Student: The target is a SnoaL-like domain-containing protein from Frankiaceae: MTPPTDDAAELIHLSAVYALKMSQGDVHHIMEHVFTPDGSYSAFGDTYGLADWPRLVEAAPKGLFLTGAPVLDIDGDSGTGEVPLLFIDQTNHRMRMGWYSDTYRRTEAGWRLVTRKMTFLRRHGGADSGIPHDPNRPAPTVRG
The starting design is a 66-residue minibinder: MDPVFRFVKSLLKLLKENGNEELYEELKKEMEEVEEGDESLESKKKLMQSAFDTYDDFMDQLDEQQ

Computed backbone of the complex, before any changes:
Amino acid sequence: MTPPTDDAAELIHLSAVYALKMSQGDVHHIMEHVFTPDGSYSAFGDTYGLADWPRLVEAAPKGLFLTGAPVLDIDGDSGTGEVPLLFIDQTNHRMRMGWYSDTYRRTEAGWRLVTRKMTFLRRHGGADSGIPHDPNRPAPTVRG
Amino acid sequence: MDPVFRFVKSLLKLLKENGNEELYEELKKEMEEVEEGDESLESKKKLMQSAFDTYDDFMDQLDEQQ
Repeated sequence: MTPPTDDAAELIHLSAVYALKMSQGDVHHIMEHVFTPDGSYSAFGDTYGLADWPRLVEAAPKGLFLTGAPVLDIDGDSGTGEVPLLFIDQTNHRMRMGWYSDTYRRTEAGWRLVTRKMTFLRRHGGADSGIPHDPNRPAPTVRG
Repeated sequence: MDPVFRFVKSLLKLLKENGNEELYEELKKEMEEVEEGDESLESKKKLMQSAFDTYDDFMDQLDEQQ
């Protein structure tokens, strides 16, 4: 068994499965194959176990979940990860950016996600407002 | 409590802690209208979209303060 490489590859795949299945709206796959049964999702200071999380996701905006490669710290049968996220709303194409802070556990069925905490990336001034620079438009006026 | 309302209340707390009274009151009113109404999945979907739109507006306002 190649210890850190095999584990990292599996966790990279697990993260990709979550993103793909969220994009496809297949929440039950995530509950069965990605989370541990005692898994949870956190955002804005609150935590939702698997008894509540599916209803939250069902009501949430739908769109494409894109994740970057996780930054992992693996120690035996436990691990943590930080995973960049870009979400693109399928109807209005607005983007939400941020990262997940994860904990993982190796189970008899393989690595699973135990906790996932969403942190939303704050926008900076004009350069990341989502408005492309137009060289023929005057620069935005800074308000002080 | 329904996790949709828990989620929206958590965002309301964030808005209030950051002193954004206008966005707080707007989202709170929308949440209360759904709570007092039929609480259908369709109404909750609209509320969740409003919550994320409010978050976007909040972030845009922070950019303008730069």
How does it sit?

Tutor: Its first helix lies against target Phe44 and Tyr48, while its third runs from target Ala59 past Arg94 and Arg96 to His124. All structures and outcomes here come from computation, not measurement.

Student: The first trial is Ser10→Ala/Glu17→Lys/Lys44→Phe. Ser10 touches target Phe44, Glu17 has no steady partner, and Lys44 grazes target Ala59. What happens?

Tutor: Predicted binding is weaker, so the start remains the baseline, the best design so far. Ala10 keeps its contact and the new phenylalanine meets target Arg55, but binder Leu41 and Met48 lose some packing, which may outweigh that.

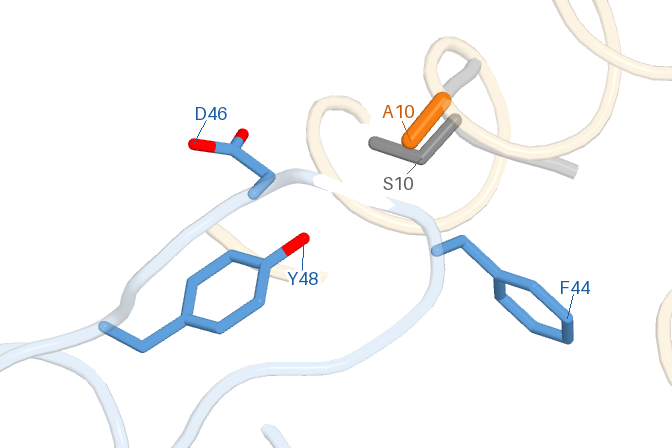
Ser10→Ala beside target Phe44, Asp46 and Tyr48, with the old side chain gray, the new orange and the target blue. The close-ups each come from a single predicted structure, whose polar contacts are dashed; the description keeps to bonds found in a majority of the models.

Student: And Arg6→Tyr/Lys45→Leu/Asp63→Asn? Arg6 forms salt bridges with target Asp46 and Asp52; the others touch target Ala59 and His124, respectively.

Tutor: It is predicted to bind far worse. The model cannot place it reliably, so blaming the lost salt bridges is only a guess.

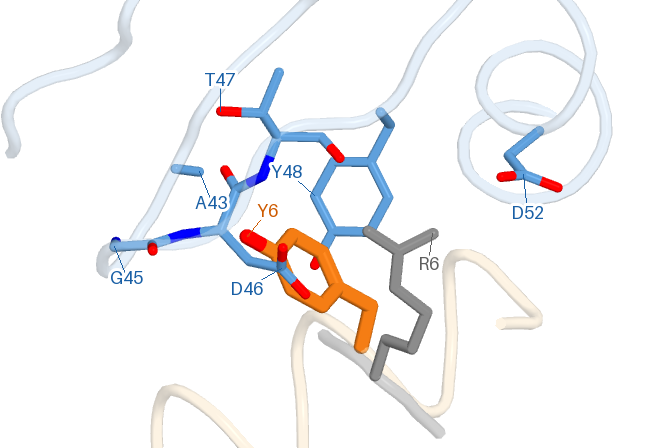
Arg6→Tyr, laid onto the earlier pose, near target Asp46, Tyr48 and Asp52.

Student: What about Leu62→Met, where leucine just brushes target Arg122?

Tutor: Predicted binding is about the same. Methionine makes the same glancing contact, probably too marginal to matter.

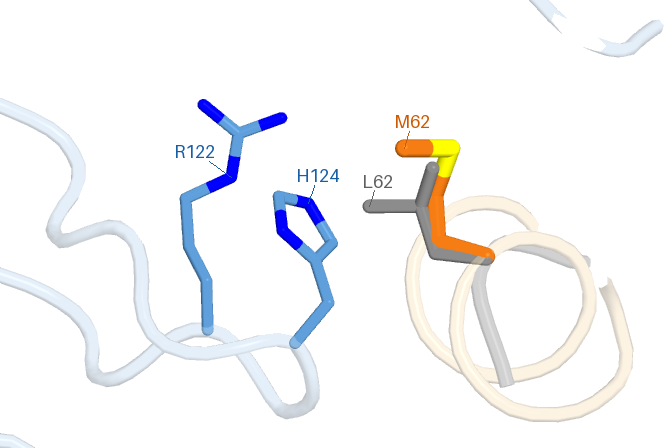
Leu62→Met near target Arg122 and His124, with the old binder laid onto the new pose.

Student: Asp53 pairs with target Arg94 and Arg96. What does Asp53→His do?

Tutor: The prediction hardly moves. Histidine rests against Arg94 without either salt bridge, suggesting this charge is dispensable.

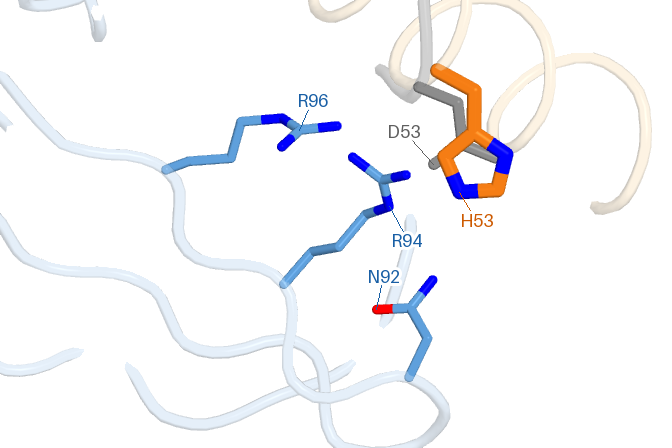
Asp53→His beside target Asn92, Arg94 and Arg96.

Student: And Arg6→Glu, at the arginine bridging target Asp46 and Asp52?

Tutor: It is less likely to bind, by the model. Glu6 sits near Asp52, probably turning attraction into repulsion, despite a new hydrogen bond from binder Ser10 to Asp46.

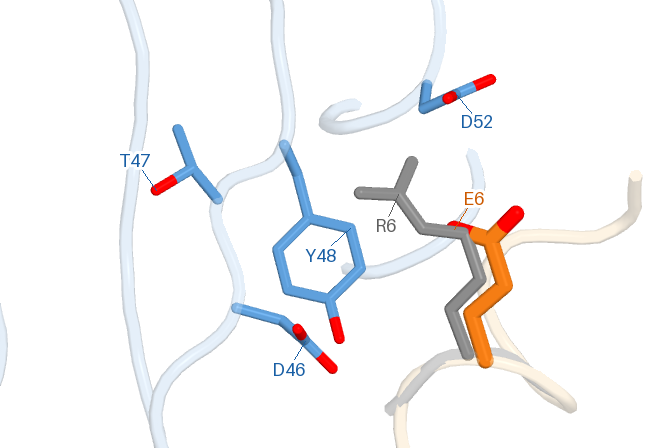
Arg6→Glu beside target Asp46, Thr47, Tyr48 and Asp52.

Student: How about Gln49→Asn/Asp53→Leu? Gln49 skims the target around Pro61 and Asp89, and Asp53 has its arginine partners.

Tutor: Predicted binding is essentially unchanged. Asn49 still only skims, and Leu53 lies against target Arg94, so packing again seems able to replace the salt bridges.

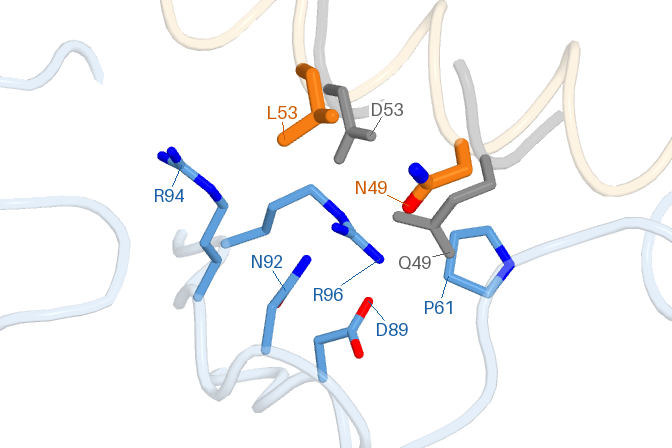
Gln49→Asn/Asp53→Leu near target Pro61, Asp89, Arg94 and Arg96.

Student: Phe52 sits against target Pro61, Arg96 and Phe120. What comes of Phe52→Met?

Tutor: It is predicted to bind better and becomes the baseline. Met52 trades target Phe120 for Phe44, while binder Gln49 hydrogen-bonds to target Asp89 and binder Asp57 pairs with target Arg94. A flexible chain may let the helix settle where a rigid ring does not.

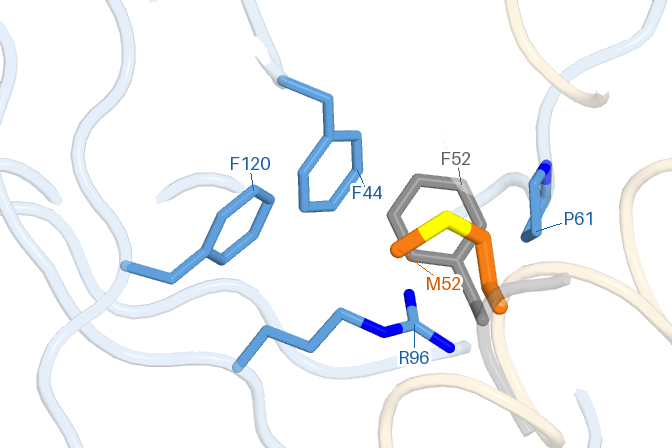
Phe52→Met among target Phe44, Pro61, Arg96 and Phe120.

Student: And Pro3→Tyr, where proline touches target Tyr48, Asp52 and Arg55?

Tutor: Predicted binding is far weaker. Tyrosine keeps those neighbors and adds target Leu56, so contacts do not explain it. Proline may suit the start of this helix.

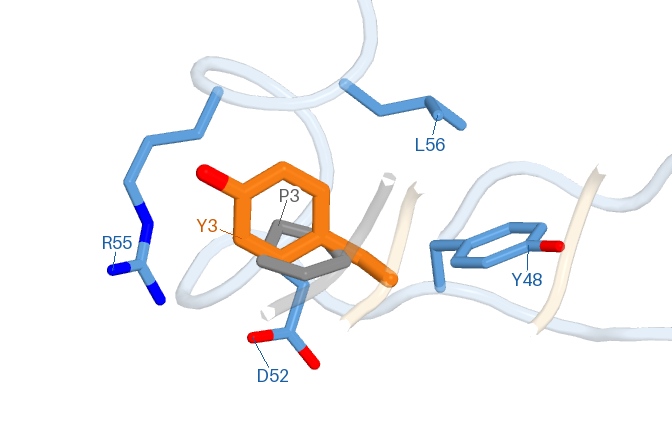
Pro3→Tyr beside target Tyr48, Asp52, Arg55 and Leu56.

Student: Next is Asp53→Trp/Met59→Tyr/Leu62→Glu. Asp53 now only grazes its neighbors, Met59 rests on target Arg122 and Arg123, and Leu62 brushes Arg122.

Tutor: This is predicted to bind much worse. The binder shifts: Trp53 meets target Arg94, Tyr59 keeps only Arg122, Glu62 has no steady partner, and binder Gln49 loses its hydrogen bond. Added bulk could be responsible, but no mutation is isolated.

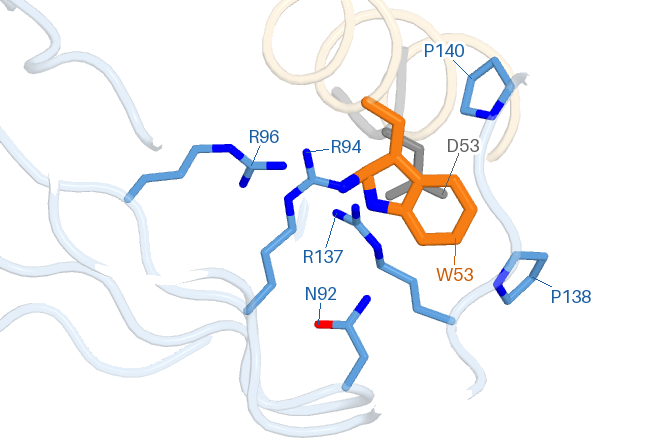
Asp53→Trp near target Asn92, Arg94 and Arg96.

Student: What of Phe7→Val/Leu14→Gln/Gln49→Glu? Phe7 contacts target Phe44, Tyr48 and Leu56, Leu14 also touches Phe44, and Gln49 bonds to target Asp89.

Tutor: By the model, binding is far less likely. In a shifted pose, Val7 retains only Phe44, Gln14 moves to target Pro132, and Glu49 sits near Asp89. Lost hydrophobic packing and charge repulsion may both contribute.

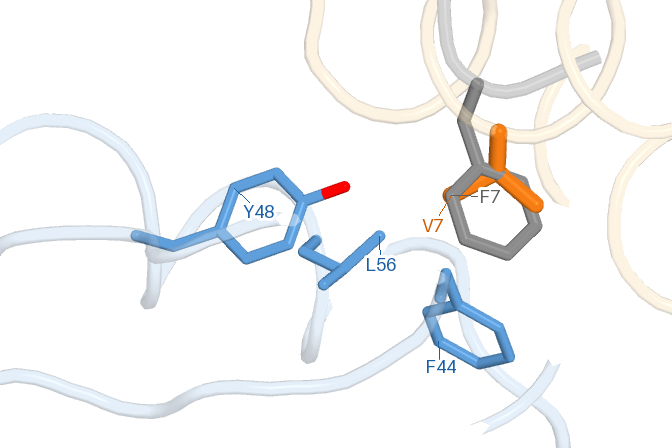
Phe7→Val near target Phe44, Tyr48 and Leu56, with the old binder laid onto the new pose.

Student: And Phe7→Met/Leu11→Ile? Phe7 has those same partners, while Leu11 currently has no steady one.

Tutor: Predicted binding is stronger, and both mutations join the baseline. Met7 preserves the ring's contacts and the backbone hydrogen bond to target Tyr48, while Ile11 reaches target Phe44. Together they may fit this hydrophobic patch more closely.

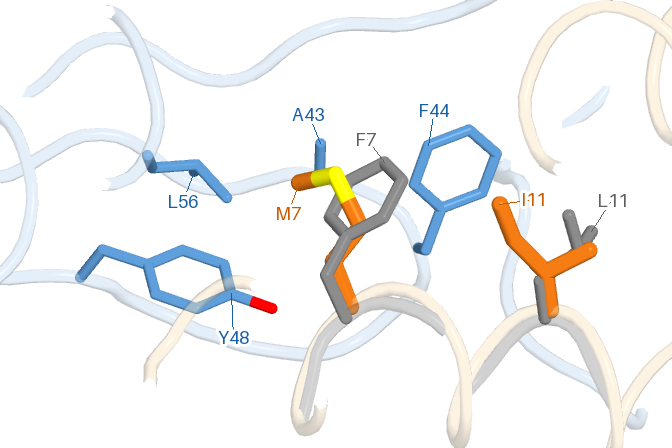
Phe7→Met/Leu11→Ile near target Phe44, Tyr48 and Leu56, with the old binder laid onto the new pose.

Student: Pro3 now touches target Leu56 as well as Tyr48, Asp52 and Arg55. How does Pro3→Lys fare?

Tutor: It is predicted to bind far worse. Lys3 pairs with Asp52 but abandons the other neighbors, while binder Arg6 loses Asp52 and Met7 loses its hydrogen bond. Lysine may compete with Arg6 for the same acid.

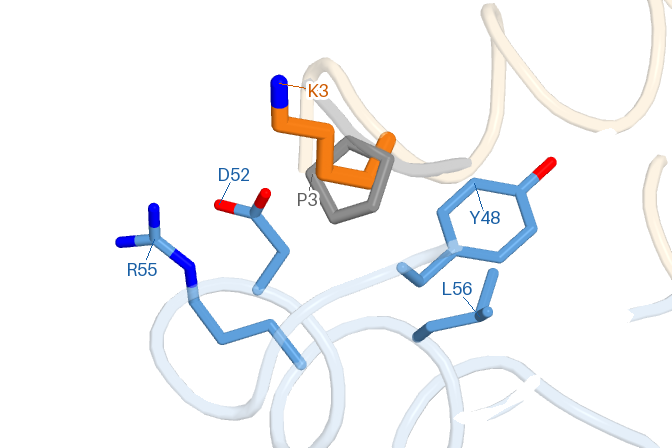
Pro3→Lys beside target Tyr48, Asp52, Arg55 and Leu56.

Student: What about Met7→Arg/Glu21→Gln/Lys44→Gln? Met7 occupies the hydrophobic patch, Glu21 has no steady contact, and Lys44 grazes target Ala59.

Tutor: Predicted binding stays about level. Arg7 lies against target Phe44 and Leu56 and hydrogen-bonds to Tyr48, while Gln44 bonds to target Arg55. Arginine's long stem may stand in for methionine, with the new bonds offsetting losses elsewhere.

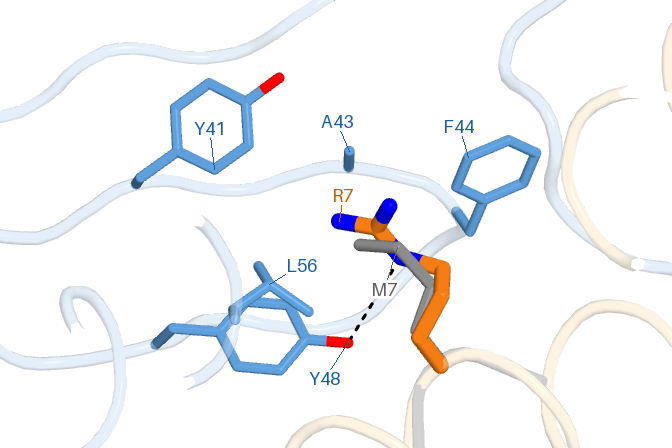
Met7→Arg among target Phe44, Tyr48 and Leu56.

Student: And Ser10→Asn/Leu14→Asp/Glu21→Thr? Ser10 touches target Phe44, Leu14 now meets target Gly130, Pro132 and Arg137, and Glu21 remains free.

Tutor: Predicted binding is much weaker. Asn10 exchanges Phe44 for a hydrogen bond to target Asp46, and neither Asp14 nor Thr21 holds a contact. Lost packing along the first helix is a plausible cause.

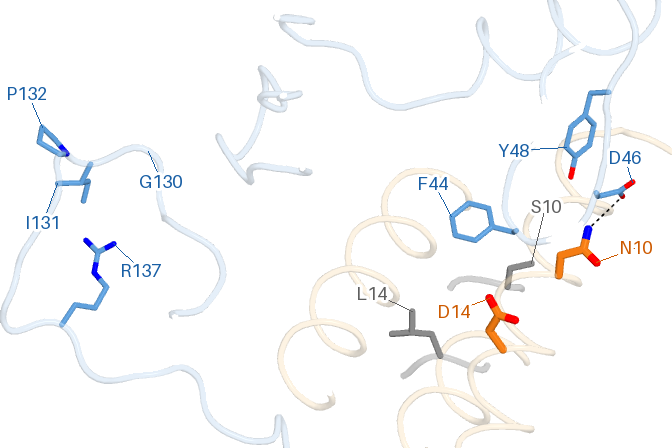
Ser10→Asn/Leu14→Asp near target Phe44, Asp46, Pro132 and Arg137.

Student: Gln49 contacts target Pro61 and Asp89, and Phe58 leans on target Arg137. What does Gln49→Glu/Phe58→Leu do?

Tutor: It is predicted to bind worse. The binder shifts and Leu58 loses contact. Glu49 pairs with target Arg94 but lies near Asp89, where an acid probably suits less well than an amide that donates a hydrogen bond.

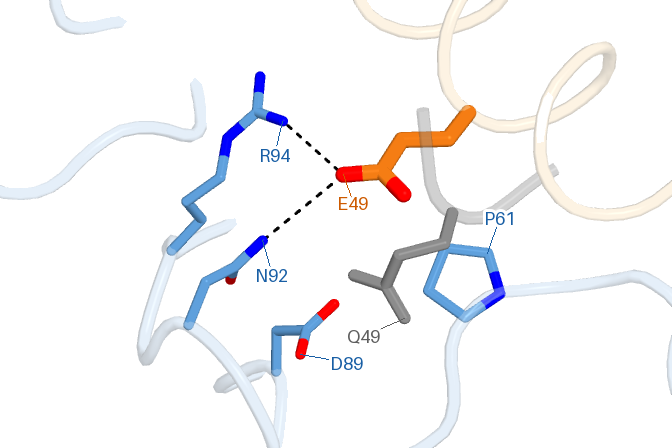
Gln49→Glu beside target Pro61, Asp89, Asn92 and Arg94.

Student: How about Asn18→Thr/Leu41→Phe/Asp53→Leu? Asn18 bonds to target Pro132's backbone, Leu41 touches target Glu58, and Asp53 engages target Asn92 and Arg94, close to Asp89.

Tutor: The model makes this more likely to bind, and all three enter the baseline. Thr18 makes only light contact, Phe41 spans target Glu58 and Ala59, and Leu53 rests on Arg94. Broader packing and less repulsion from Asp89 may help, though Asp53→Leu also appears in an earlier neutral trial.

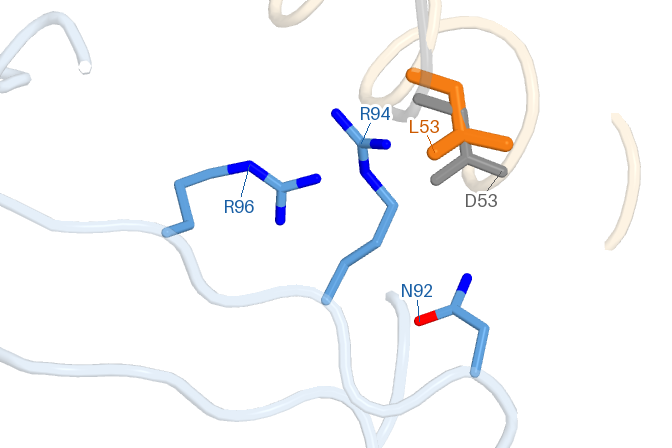
Asp53→Leu beside target Asn92, Arg94 and Arg96.

Student: And Glu17→Phe/Gln49→Arg/Phe58→Leu? Glu17 now touches target Pro132, Gln49 target Pro61 and Asp89, and Phe58 target Arg137.

Tutor: Predicted binding is weaker, even though Phe17 adds target His133 and Arg49 forms a salt bridge with Asp89. Leu58 loses Arg137, and binder Met52 loses its regained contact with target Phe120; those losses may outweigh the gains.

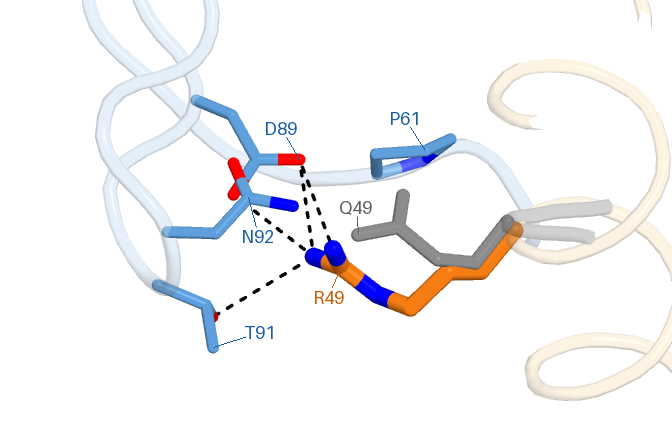
Gln49→Arg beside target Pro61, Asp89 and Thr91.

Student: What about Lys45→Phe/Gln49→Arg? Lys45 rests on target Ala59, and Gln49 has the same partners.

Tutor: It is predicted to bind far worse. Phe45 adds target Ala60, and Arg49 pairs with target Asp89 but leaves Pro61. Binder Met52 again loses target Phe120, hinting at disturbed seating, though the contacts hardly explain so large a drop.

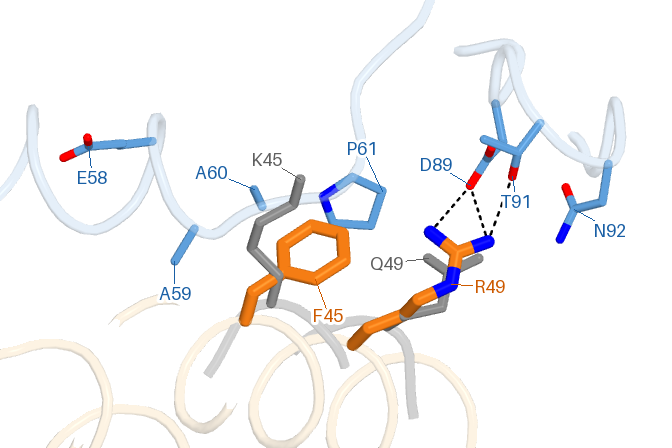
Lys45→Phe/Gln49→Arg near target Ala59, Ala60, Pro61 and Asp89.

Student: And Met7→Lys/Lys44→Arg/Leu62→Glu? Met7 holds its hydrophobic patch, Lys44 is now free, and Leu62 lies against target Arg122, Arg137 and Pro138.

Tutor: Binding is much less likely, by the model. Lys7 loses target Tyr48, Arg44 stays free, and Glu62 moves to target Gly125 and Gly126. Charges may be costly at either packing site.

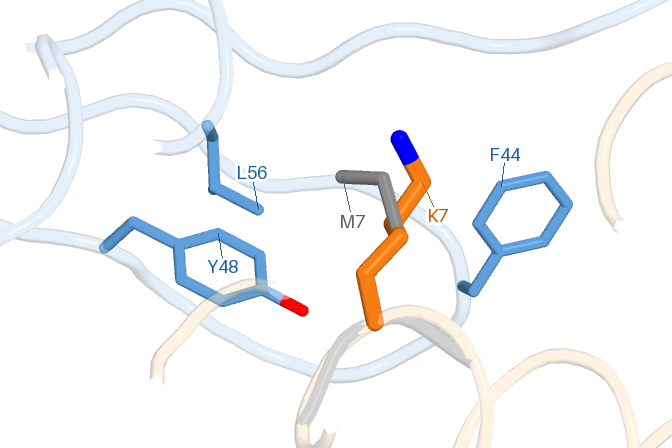
Met7→Lys near target Phe44, Tyr48 and Leu56, with the old binder laid onto the new pose.

Student: Which design is best overall?

Tutor: The one carrying Phe7→Met/Leu11→Ile/Asn18→Thr/Leu41→Phe/Phe52→Met/Asp53→Leu, predicted to bind far better than the start, with a confidently modelled interface: MDPVFRMVKSILKLLKETGNEELYEELKKEMEEVEEGDESFESKKKLMQSAMLTYDDFMDQLDEQQ

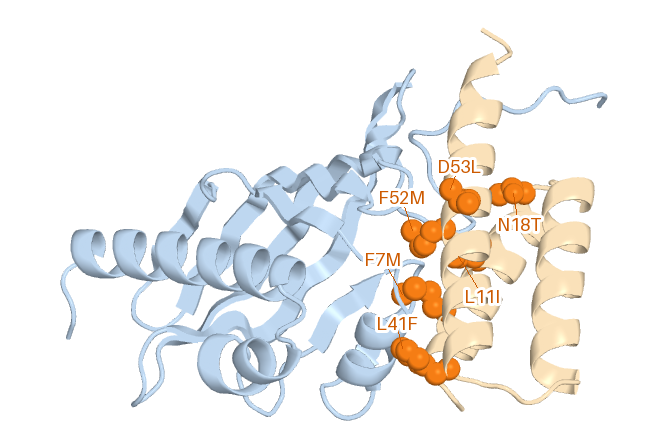
The final complex, with the target pale blue, the binder pale orange and the changed side chains as orange spheres.

Student: So what does this target want from a binder?

Tutor: On the first helix, the predictions favor Pro3 against target Tyr48, Arg6 facing target Asp46 and Asp52, and hydrophobic Met7 and Ile11 with a small Ser10 around target Phe44. Leu14 supplies nonpolar packing nearby.

On the third, they favor flexible Met52 among target Phe44, Pro61 and Phe120, the only gain traced to a single mutation. They also favor neutral Gln49 beside target Asp89 and hydrophobic side chains at binder positions 41, 58, 59 and 62, though that evidence comes from combined mutations. Binder Asp56, Asp60 and Asp63 pair with target arginines, while position 53 needs no charge.

They disfavor an acid at binder position 6, tyrosine or lysine at 3, and combinations that put valine or lysine at 7, a polar residue at 14, or either charge at 49.